The starting design is a 126-residue nanobody directed at Hfq, a bacterial RNA-binding protein.

Target sequence: MGKAINLQDMFLNQVRKEGIGVTIYLMNSVQLRGLVRGFDAFTVLLDTPGKPTQLVYKHAVASIVPSRPIGGGRGHDEHPEEHQTEE

Starting nanobody: QVQLQESGGGLVAAGGSLRLSCAASGNIRDFLLMGWYRQAPGKERELVASIFGTGGANYADSVKGRFTISRDNAKNTVYLAMASLKPEDTAVYYCAAYSSGGGSGTFNFRKQKIYWGQGTQVTVSS

Computed backbone of the complex, before any changes:
């Protein structure tokens, strides 16, 4: 519980929480697009409009590209140095 | 190769304040996330606060309202302002930086890397 961040889980949780669409690039060059609905230690649930929810194994994932930068989505400014920070 | 250097630790009375600094050798905008961890003797290291490259901050429940994480891109430095310090805040504080491995916001599951500083001691006397 108080250990170092699992970076994969932190990233997946952030895109899920912010509702940011992602493109998942698989190791076999397949691309999947959608919203992350959930994940566990081994899998990611990806939801694509008009299609059944897909279960994607983490070991098959090469990279993930979010449709917009993560971590700014609490409704405020993405330029912390140039604008008043409201947290 | 990224290097992180913490400073600002020390001995402080309960109720006091300290500001920790973490200077990075690389451009801190290039990290997905930077943060502060702490480890008290005999305890597991725990996340205290983190800040995304985009500025969003997160805090452990135990420090919410007392600690503030911030960044200064011009000085390539991340700060942890600690107020209302308690004896249970006594720990070695470590700066960490998280590379996503893919640049430009891409998260590369195969090339992610975490960089750690050496730690700075914070001791809060009762």
């Amino acid at each position: 519980m108080g250990k170092a961040i699992n970076l994969q889980d932190m990233f997946l949780n952030q895109v899920r929480k912010e509702g940011i669409g992602v493109t998942i690039y698989l190791m076999n060059s397949v691309q999947l697009r959608g919203l992350v609905r959930g994940f566990d230690a081994f899998t990611v649930l990806l939801d694509t409009p008009g299609k059944p929810t897909q279960l994607v194994y983490k070991h098959a994932v090469a990279s993930i590209v979010p449709s917009r930068p993560i971590g700014g989505g609490r409704g405020h400014d993405e330029h912390p140095e140039e604008h008043q920070t409201e947290e | 190769q990224v290097q992180l250097q913490e400073s600002g630790g020390g001995l402080v009375a309960a109720g006091g304040s300290l500001r920790l600094s973490c200077a990075a050798s690389g451009n801190i905008r290039d990290f997905l996330l930077m943060g502060w961890y702490r480890q008290a003797p005999g305890k597991e290291r725990e996340l205290v606060a983190s800040i995304f490259g985009t500025g969003g901050a997160n805090y452990a429940d135990s420090v919410k309202g007392r600690f503030t994480i911030s960044r200064d891109n011009a000085k390539n430095t991340v700060y942890l302002a600690m107020a209302s310090l308690k004896p249970e805040d006594t720990a070695v504080y470590y700066c960490a930086a998280y590379s996503s491995g893919g640049g430009s916001g891409t998260f590369n599951f195969r090339k992610q890397k975490i960089y750690w500083g050496q730690g700075t001691q914070v001791t809060v006397s009762s």

Residues are numbered sequentially along each chain, not by an antibody scheme. All structures and binding effects here are computed, not measured.

The nanobody's CDR3 loop runs along a target strand, hydrogen bonding to the backbone of Ala62 and Ile64, and rests against the helix carrying Leu7, Gln8 and Phe11. CDR2 meets the target's Ile70 to Gly72 loop, while framework residues hold the target's N-terminal segment. Each variant is built on the best design so far, called the parent sequence.

## Variant 1: positions 54 and 109

Thr54 goes to Gly and Phe109 to Leu. The threonine hydrogen bonds to the target's backbone from Ile70 to Gly72, and the phenylalanine sits against its Gln8, Lys58, Val61 and Ile64. The pair is predicted to weaken binding. No reliable pose emerges, and this variant alone cannot separate the swaps.

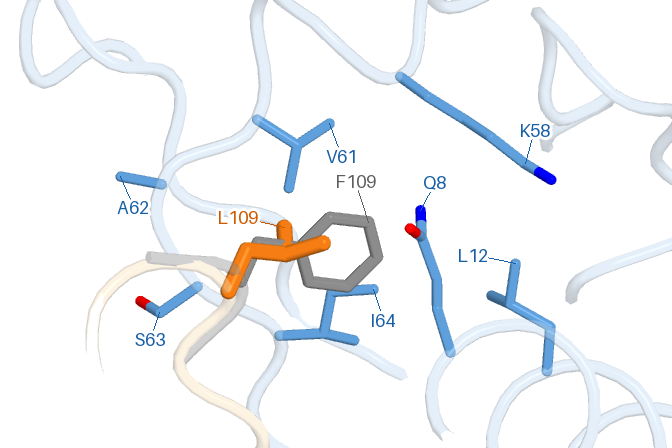
Phe109 to Leu near target Gln8, Lys58, Val61 and Ile64, with the old side chain gray, the new one orange and the target blue. In every panel, a dashed line is a polar contact in that particular model; the text goes by what most predictions agree on, which may be fewer bonds.

## Variant 2: position 54

Introduce Thr54 to Phe, at the same CDR2 contact with the target's loop, and what you get is a predicted decline in binding. The placement is uncertain, but a large ring may crowd that backbone.

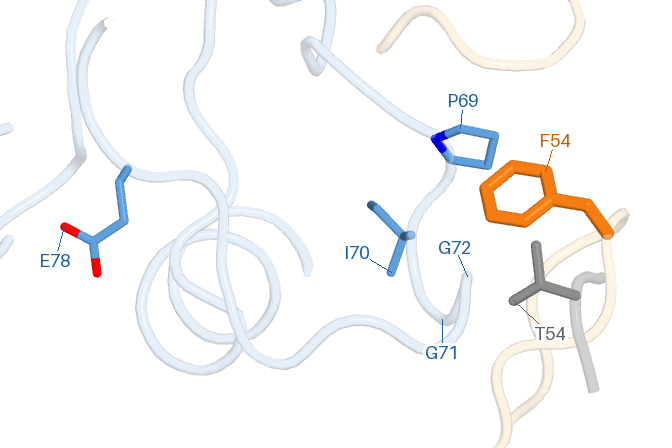
Thr54 to Phe beside target Pro69 to Gly72.

## Variant 3: position 52

Phe52 to Ile replaces a CDR2 ring touching the target's Met10, Gln14, Ile70 and Gly71. Compared with the parent sequence, it is predicted to reduce affinity. The model cannot place it confidently; perhaps isoleucine is too short to bridge helix and loop.

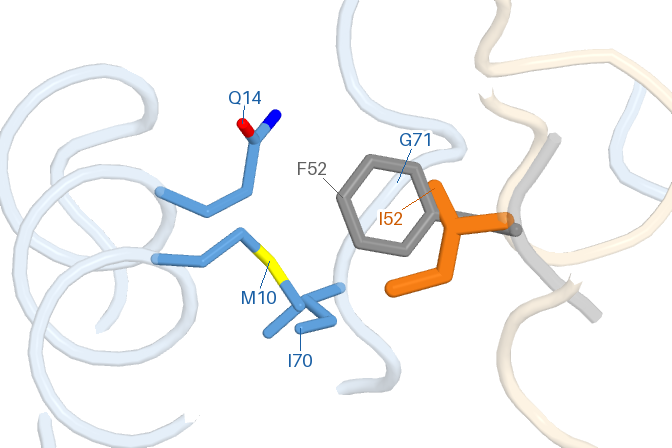
Phe52 to Ile, overlaid on the earlier pose, near target Met10, Gln14 and Ile70.

## Variant 4: positions 52 and 55

Phe52 to Gln makes that bridging residue polar, and Gly55 to Met enlarges one that grazes the target's Gly71. Together they weaken predicted binding. Without a dependable pose, lost packing and added bulk both remain possible causes.

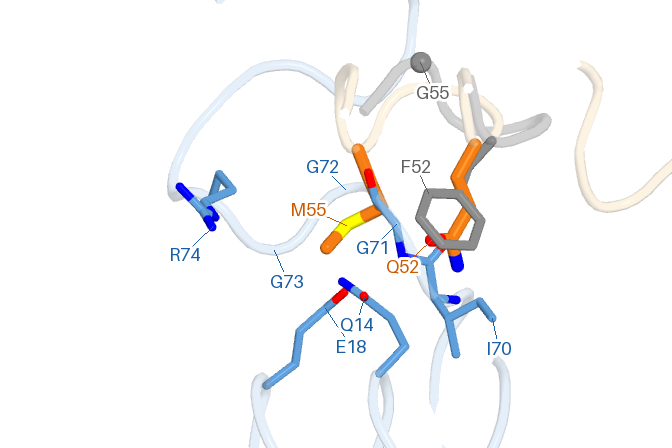
Phe52 to Gln and Gly55 to Met, overlaid on the earlier pose, near target Gln14, Ile70 and Gly71.

## Variant 5: position 109

Introduce Phe109 to Leu alone, between the target's Gln8 and Ile64, and predicted binding declines. The pose is again unsettled. Branched leucine may lack the reach or shape for this site.

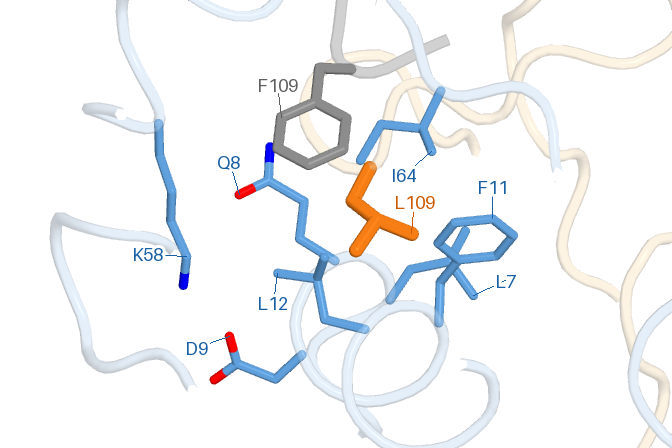
Phe109 to Leu, overlaid on the earlier pose, among target Gln8, Lys58 and Ile64.

## Variant 6: position 110

Arg110 to Gly removes a CDR3 side chain that lies against the target's Met27 and His59 and hydrogen bonds to the backbone of His59 and Val61. It is predicted to reduce affinity. No firm pose results, but glycine has no side chain to supply such bonds.

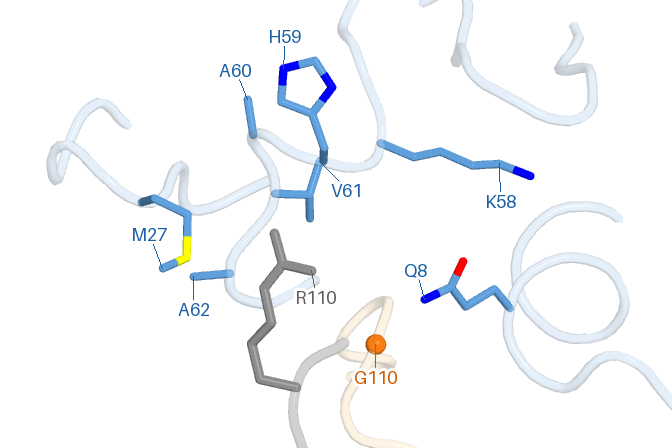
Arg110 to Gly, overlaid on the earlier pose, near target Met27, His59 and Val61.

## Variant 7: position 110

Arg110 to His puts a polar ring at that same backbone contact. The swap strengthens predicted binding and enters the parent sequence. Histidine hydrogen bonds to the target's Gln8 and the backbone of Lys58 and Val61. A compact, largely neutral donor may suit the neighborhood of a lysine better than arginine does.

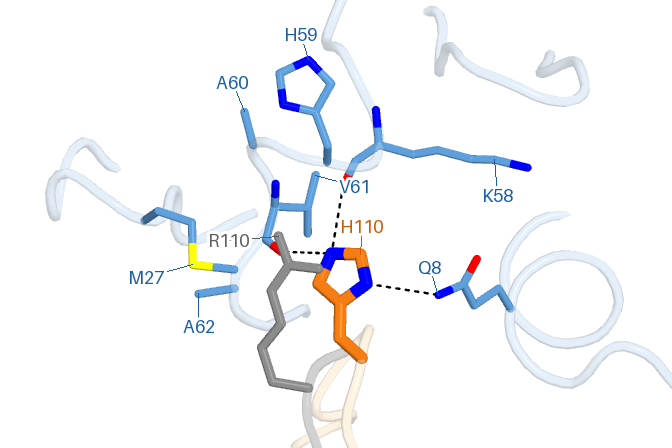
Arg110 to His near target Gln8, Lys58 and Val61.

## Variant 8: positions 54 and 105

Thr54 goes to Gly, beside the target's Pro69 to Gly72, and Gly105 to Tyr, where CDR3 only brushes target Ile64 to Pro66. Introduce both and predicted binding improves, so both are kept.

Gly54 bonds backbone to backbone with the target's Ile70, as Gly55 now does, while Gly56 loses its bond to target Gly71. Tyr105 settles against the target's Pro69. Aromatic rings pack well on proline, and glycine may let the loops nestle together, but neither swap is tested alone.

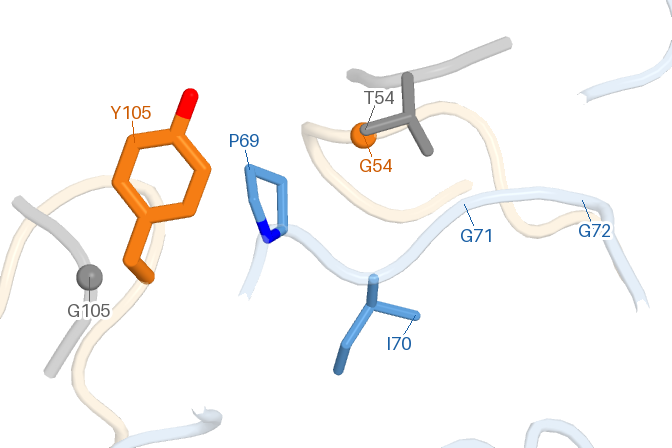
Thr54 to Gly and Gly105 to Tyr by target Pro69 to Gly72.

## Variant 9: position 58

Asn58 to Tyr replaces a CDR2 amide that hydrogen bonds to the target's Gln14 and Lys17. It is predicted to reduce affinity sharply. Tyrosine touches target Met10 but makes neither bond, suggesting that this polar side of the helix needs a small hydrogen-bonding partner.

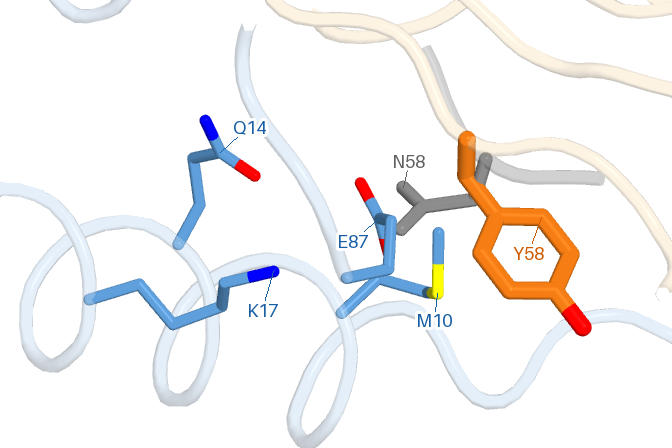
Asn58 to Tyr near target Met10, Gln14 and Lys17.

## Variant 10: positions 32, 105, 107 and 110

The swaps are Leu32 to Lys in CDR1, Tyr105 to Asn, Phe107 to Leu and His110 to Arg. Leu32 and Phe107 both touch the target's Leu7 and Phe11, Tyr105 covers its Pro69, and His110 bonds to its Gln8. The set greatly weakens predicted binding.

Lys32 finds no lasting contact, Asn105 shifts to target Pro66, and Leu107 and Arg110 both miss target Gln8. Placing a charge beside a hydrophobic patch is one plausible cost among several.

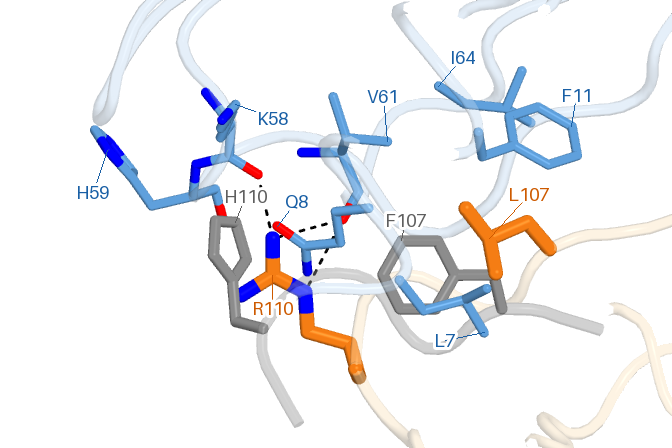
Phe107 to Leu and His110 to Arg near target Leu7, Gln8, Phe11 and His59.

## Variant 11: position 108

Introduce Asn108 to Ser, where CDR3 merely skims the target's Ala62 and Ser63, and you get a steep predicted decline. Serine touches just as lightly, yet the pose shifts and the binder's Asn58 loses its hydrogen bonds. Local contacts do not explain this; asparagine may help shape the loop.

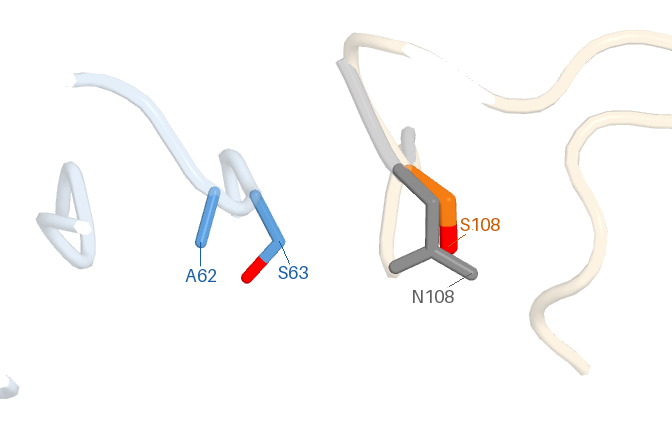
Asn108 to Ser beside target Ala62 and Ser63.

## Variant 12: position 107

Phe107 to Leu alone trims the ring lying on the target's Leu7, Gln8 and Phe11. It is predicted to roughly preserve affinity, and the parent sequence stays. Leucine gives up target Gln8 but keeps Leu7, Phe11 and the backbone bond to Ile64, so an aromatic ring appears optional here.

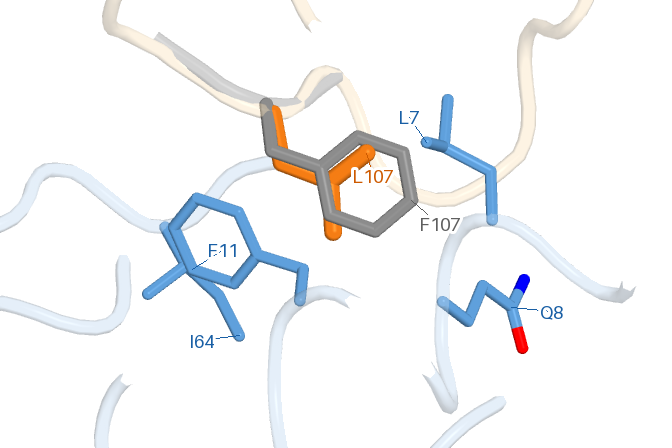
Phe107 to Leu against target Leu7, Phe11 and Ile64.

## Variant 13: position 98

Tyr98 to Ile changes a CDR3 residue resting on the target's Ile5 and Leu7. It markedly weakens predicted binding. Isoleucine touches the same residues, but the framework's Tyr37 loses its bond to the target's Ile5 backbone and Leu47 loses its packing there. Tyrosine may position that segment for its neighbors.

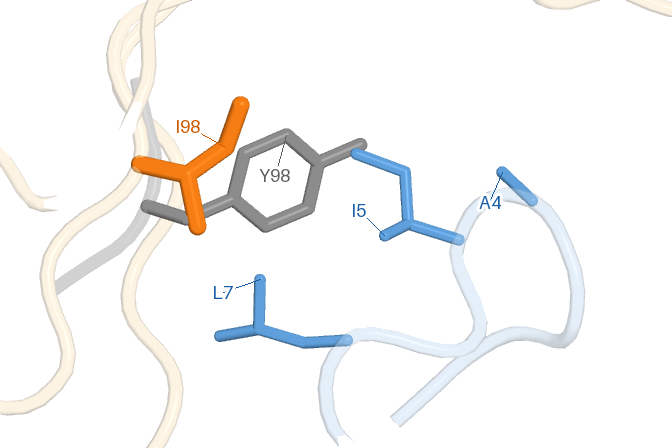
Tyr98 to Ile by target Ala4, Ile5 and Leu7.

## Variant 14: positions 56, 106, 107 and 109

Here Gly56 goes to Ala, Thr106 to Ile, Phe107 to Leu and Phe109 to Met. Gly56 grazes the target's Gln14 and Ile70, Thr106 touches its Val65, and the phenylalanines lie between its helix and strand. Introduce them together and predicted binding improves, giving a new parent sequence.

Ala56 packs against target Gln14 and Ile70, Ile106 stays on Val65, and Leu107 adds packing on Ile64. Met109 keeps most of the ring's contacts, perhaps because it is long and flexible where leucine is branched. The credit belongs to the group.

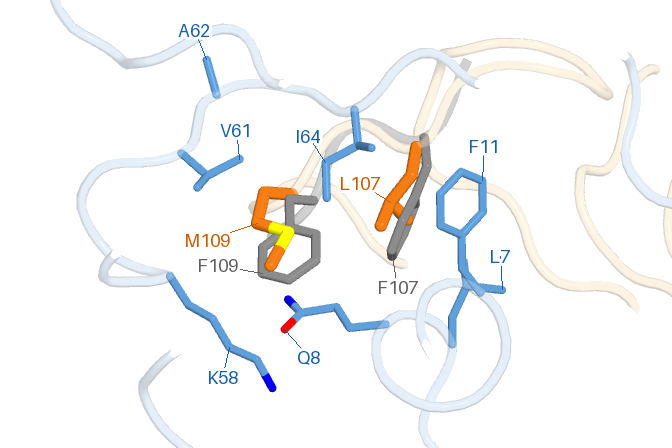
Phe109 to Met and Phe107 to Leu among target Gln8, Phe11, Val61 and Ile64.

## Variant 15: positions 54 and 98

Gly54 to Leu and Tyr98 to Asp alter residues bonded to the target's backbone at Ile70 and Ile5, respectively. They are predicted to reduce affinity substantially. Leu54 touches target Pro69 and Asp98 retains Leu7, but both bonds disappear. Bulk at the loop or charge near hydrophobic residues could be responsible.

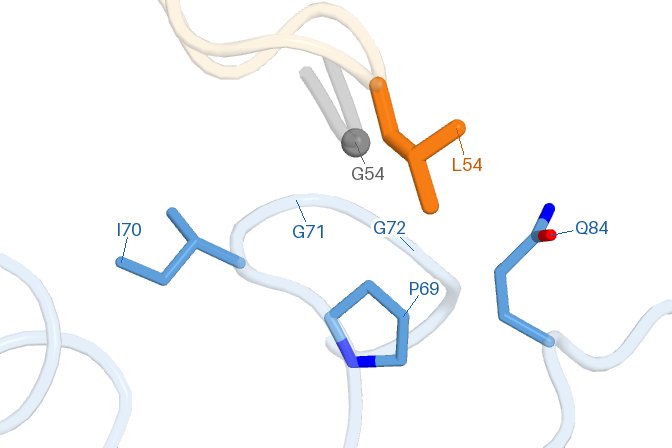
Gly54 to Leu beside target Pro69 to Gly72.

## Variant 16: positions 54, 100, 106 and 107

The swaps are Gly54 to Asp at the target's Ile70, Ser100 to Gln near its Leu7, Ile106 to Met on its Val65, and Leu107 to Ala on its Leu7 and Phe11. They strongly weaken predicted binding. No trustworthy pose remains, though alanine probably leaves the hydrophobic patch poorly covered.

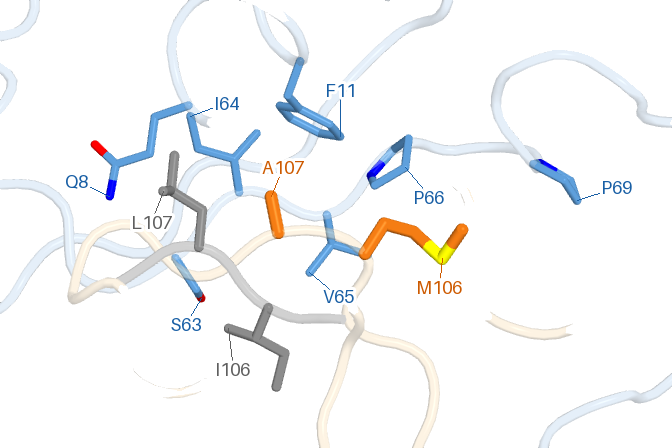
Leu107 to Ala and Ile106 to Met near target Phe11, Ile64 and Val65.

## Variant 17: positions 106 and 112

Ile106 returns to Thr on the target's Val65, and Gln112 goes to Val against its Leu7 and Gln8. Introduce the pair and what you get is a predicted improvement, so both are kept. Each retains the same partners, and His110 regains a bond to the target's Lys58 backbone. Valine may suit target Leu7 better, but the contacts leave the cause open.

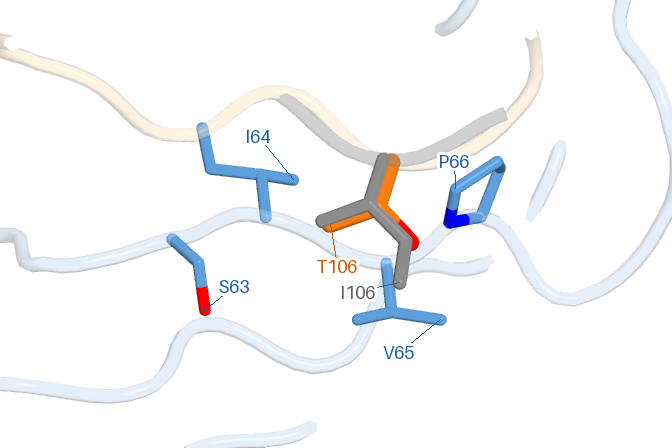
Ile106 to Thr beside target Ser63 to Pro66.

## The final design

Variant 17 is the best overall, with a confidently modelled interface and far better predicted binding than the start. It carries the new residues Gly54, Ala56, Tyr105, Leu107, Met109, His110 and Val112.

Final nanobody: QVQLQESGGGLVAAGGSLRLSCAASGNIRDFLLMGWYRQAPGKERELVASIFGGGAANYADSVKGRFTISRDNAKNTVYLAMASLKPEDTAVYYCAAYSSGGGSYTLNMHKVKIYWGQGTQVTVSS

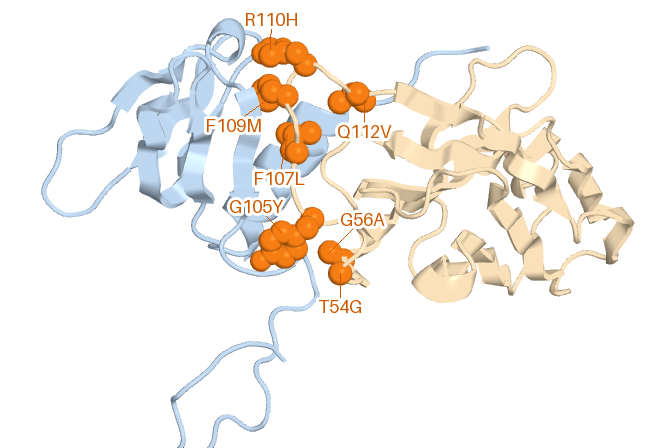
The final complex, with the target pale blue, the binder pale orange and changed side chains as orange spheres.

## What Hfq wants from a binder

The predictions favor hydrophobic cover for the target's Leu7 and Phe11, supplied by the binder's Leu32 and by Leu or Phe at 107. Binder positions 107 and 109 also pair with the target strand's backbone. Phe or Met fits at 109, and histidine is the preferred hydrogen-bonding residue at 110.

Elsewhere on the binder, they favor Tyr98 against the target's Ile5, Phe52 between helix and loop, and Asn58 facing target Gln14 and Lys17. Small residues at 54 and 56, Tyr105 on the target's prolines and Val112 also appear favorable, though each arrives with other swaps.

They disfavor bulk at binder positions 54 and 58, leucine at 109, glycine at 110 and loss of the rings at 52 and 98. Charges beside the hydrophobic patch are suspect, and even the lightly touching Asn108 is best kept.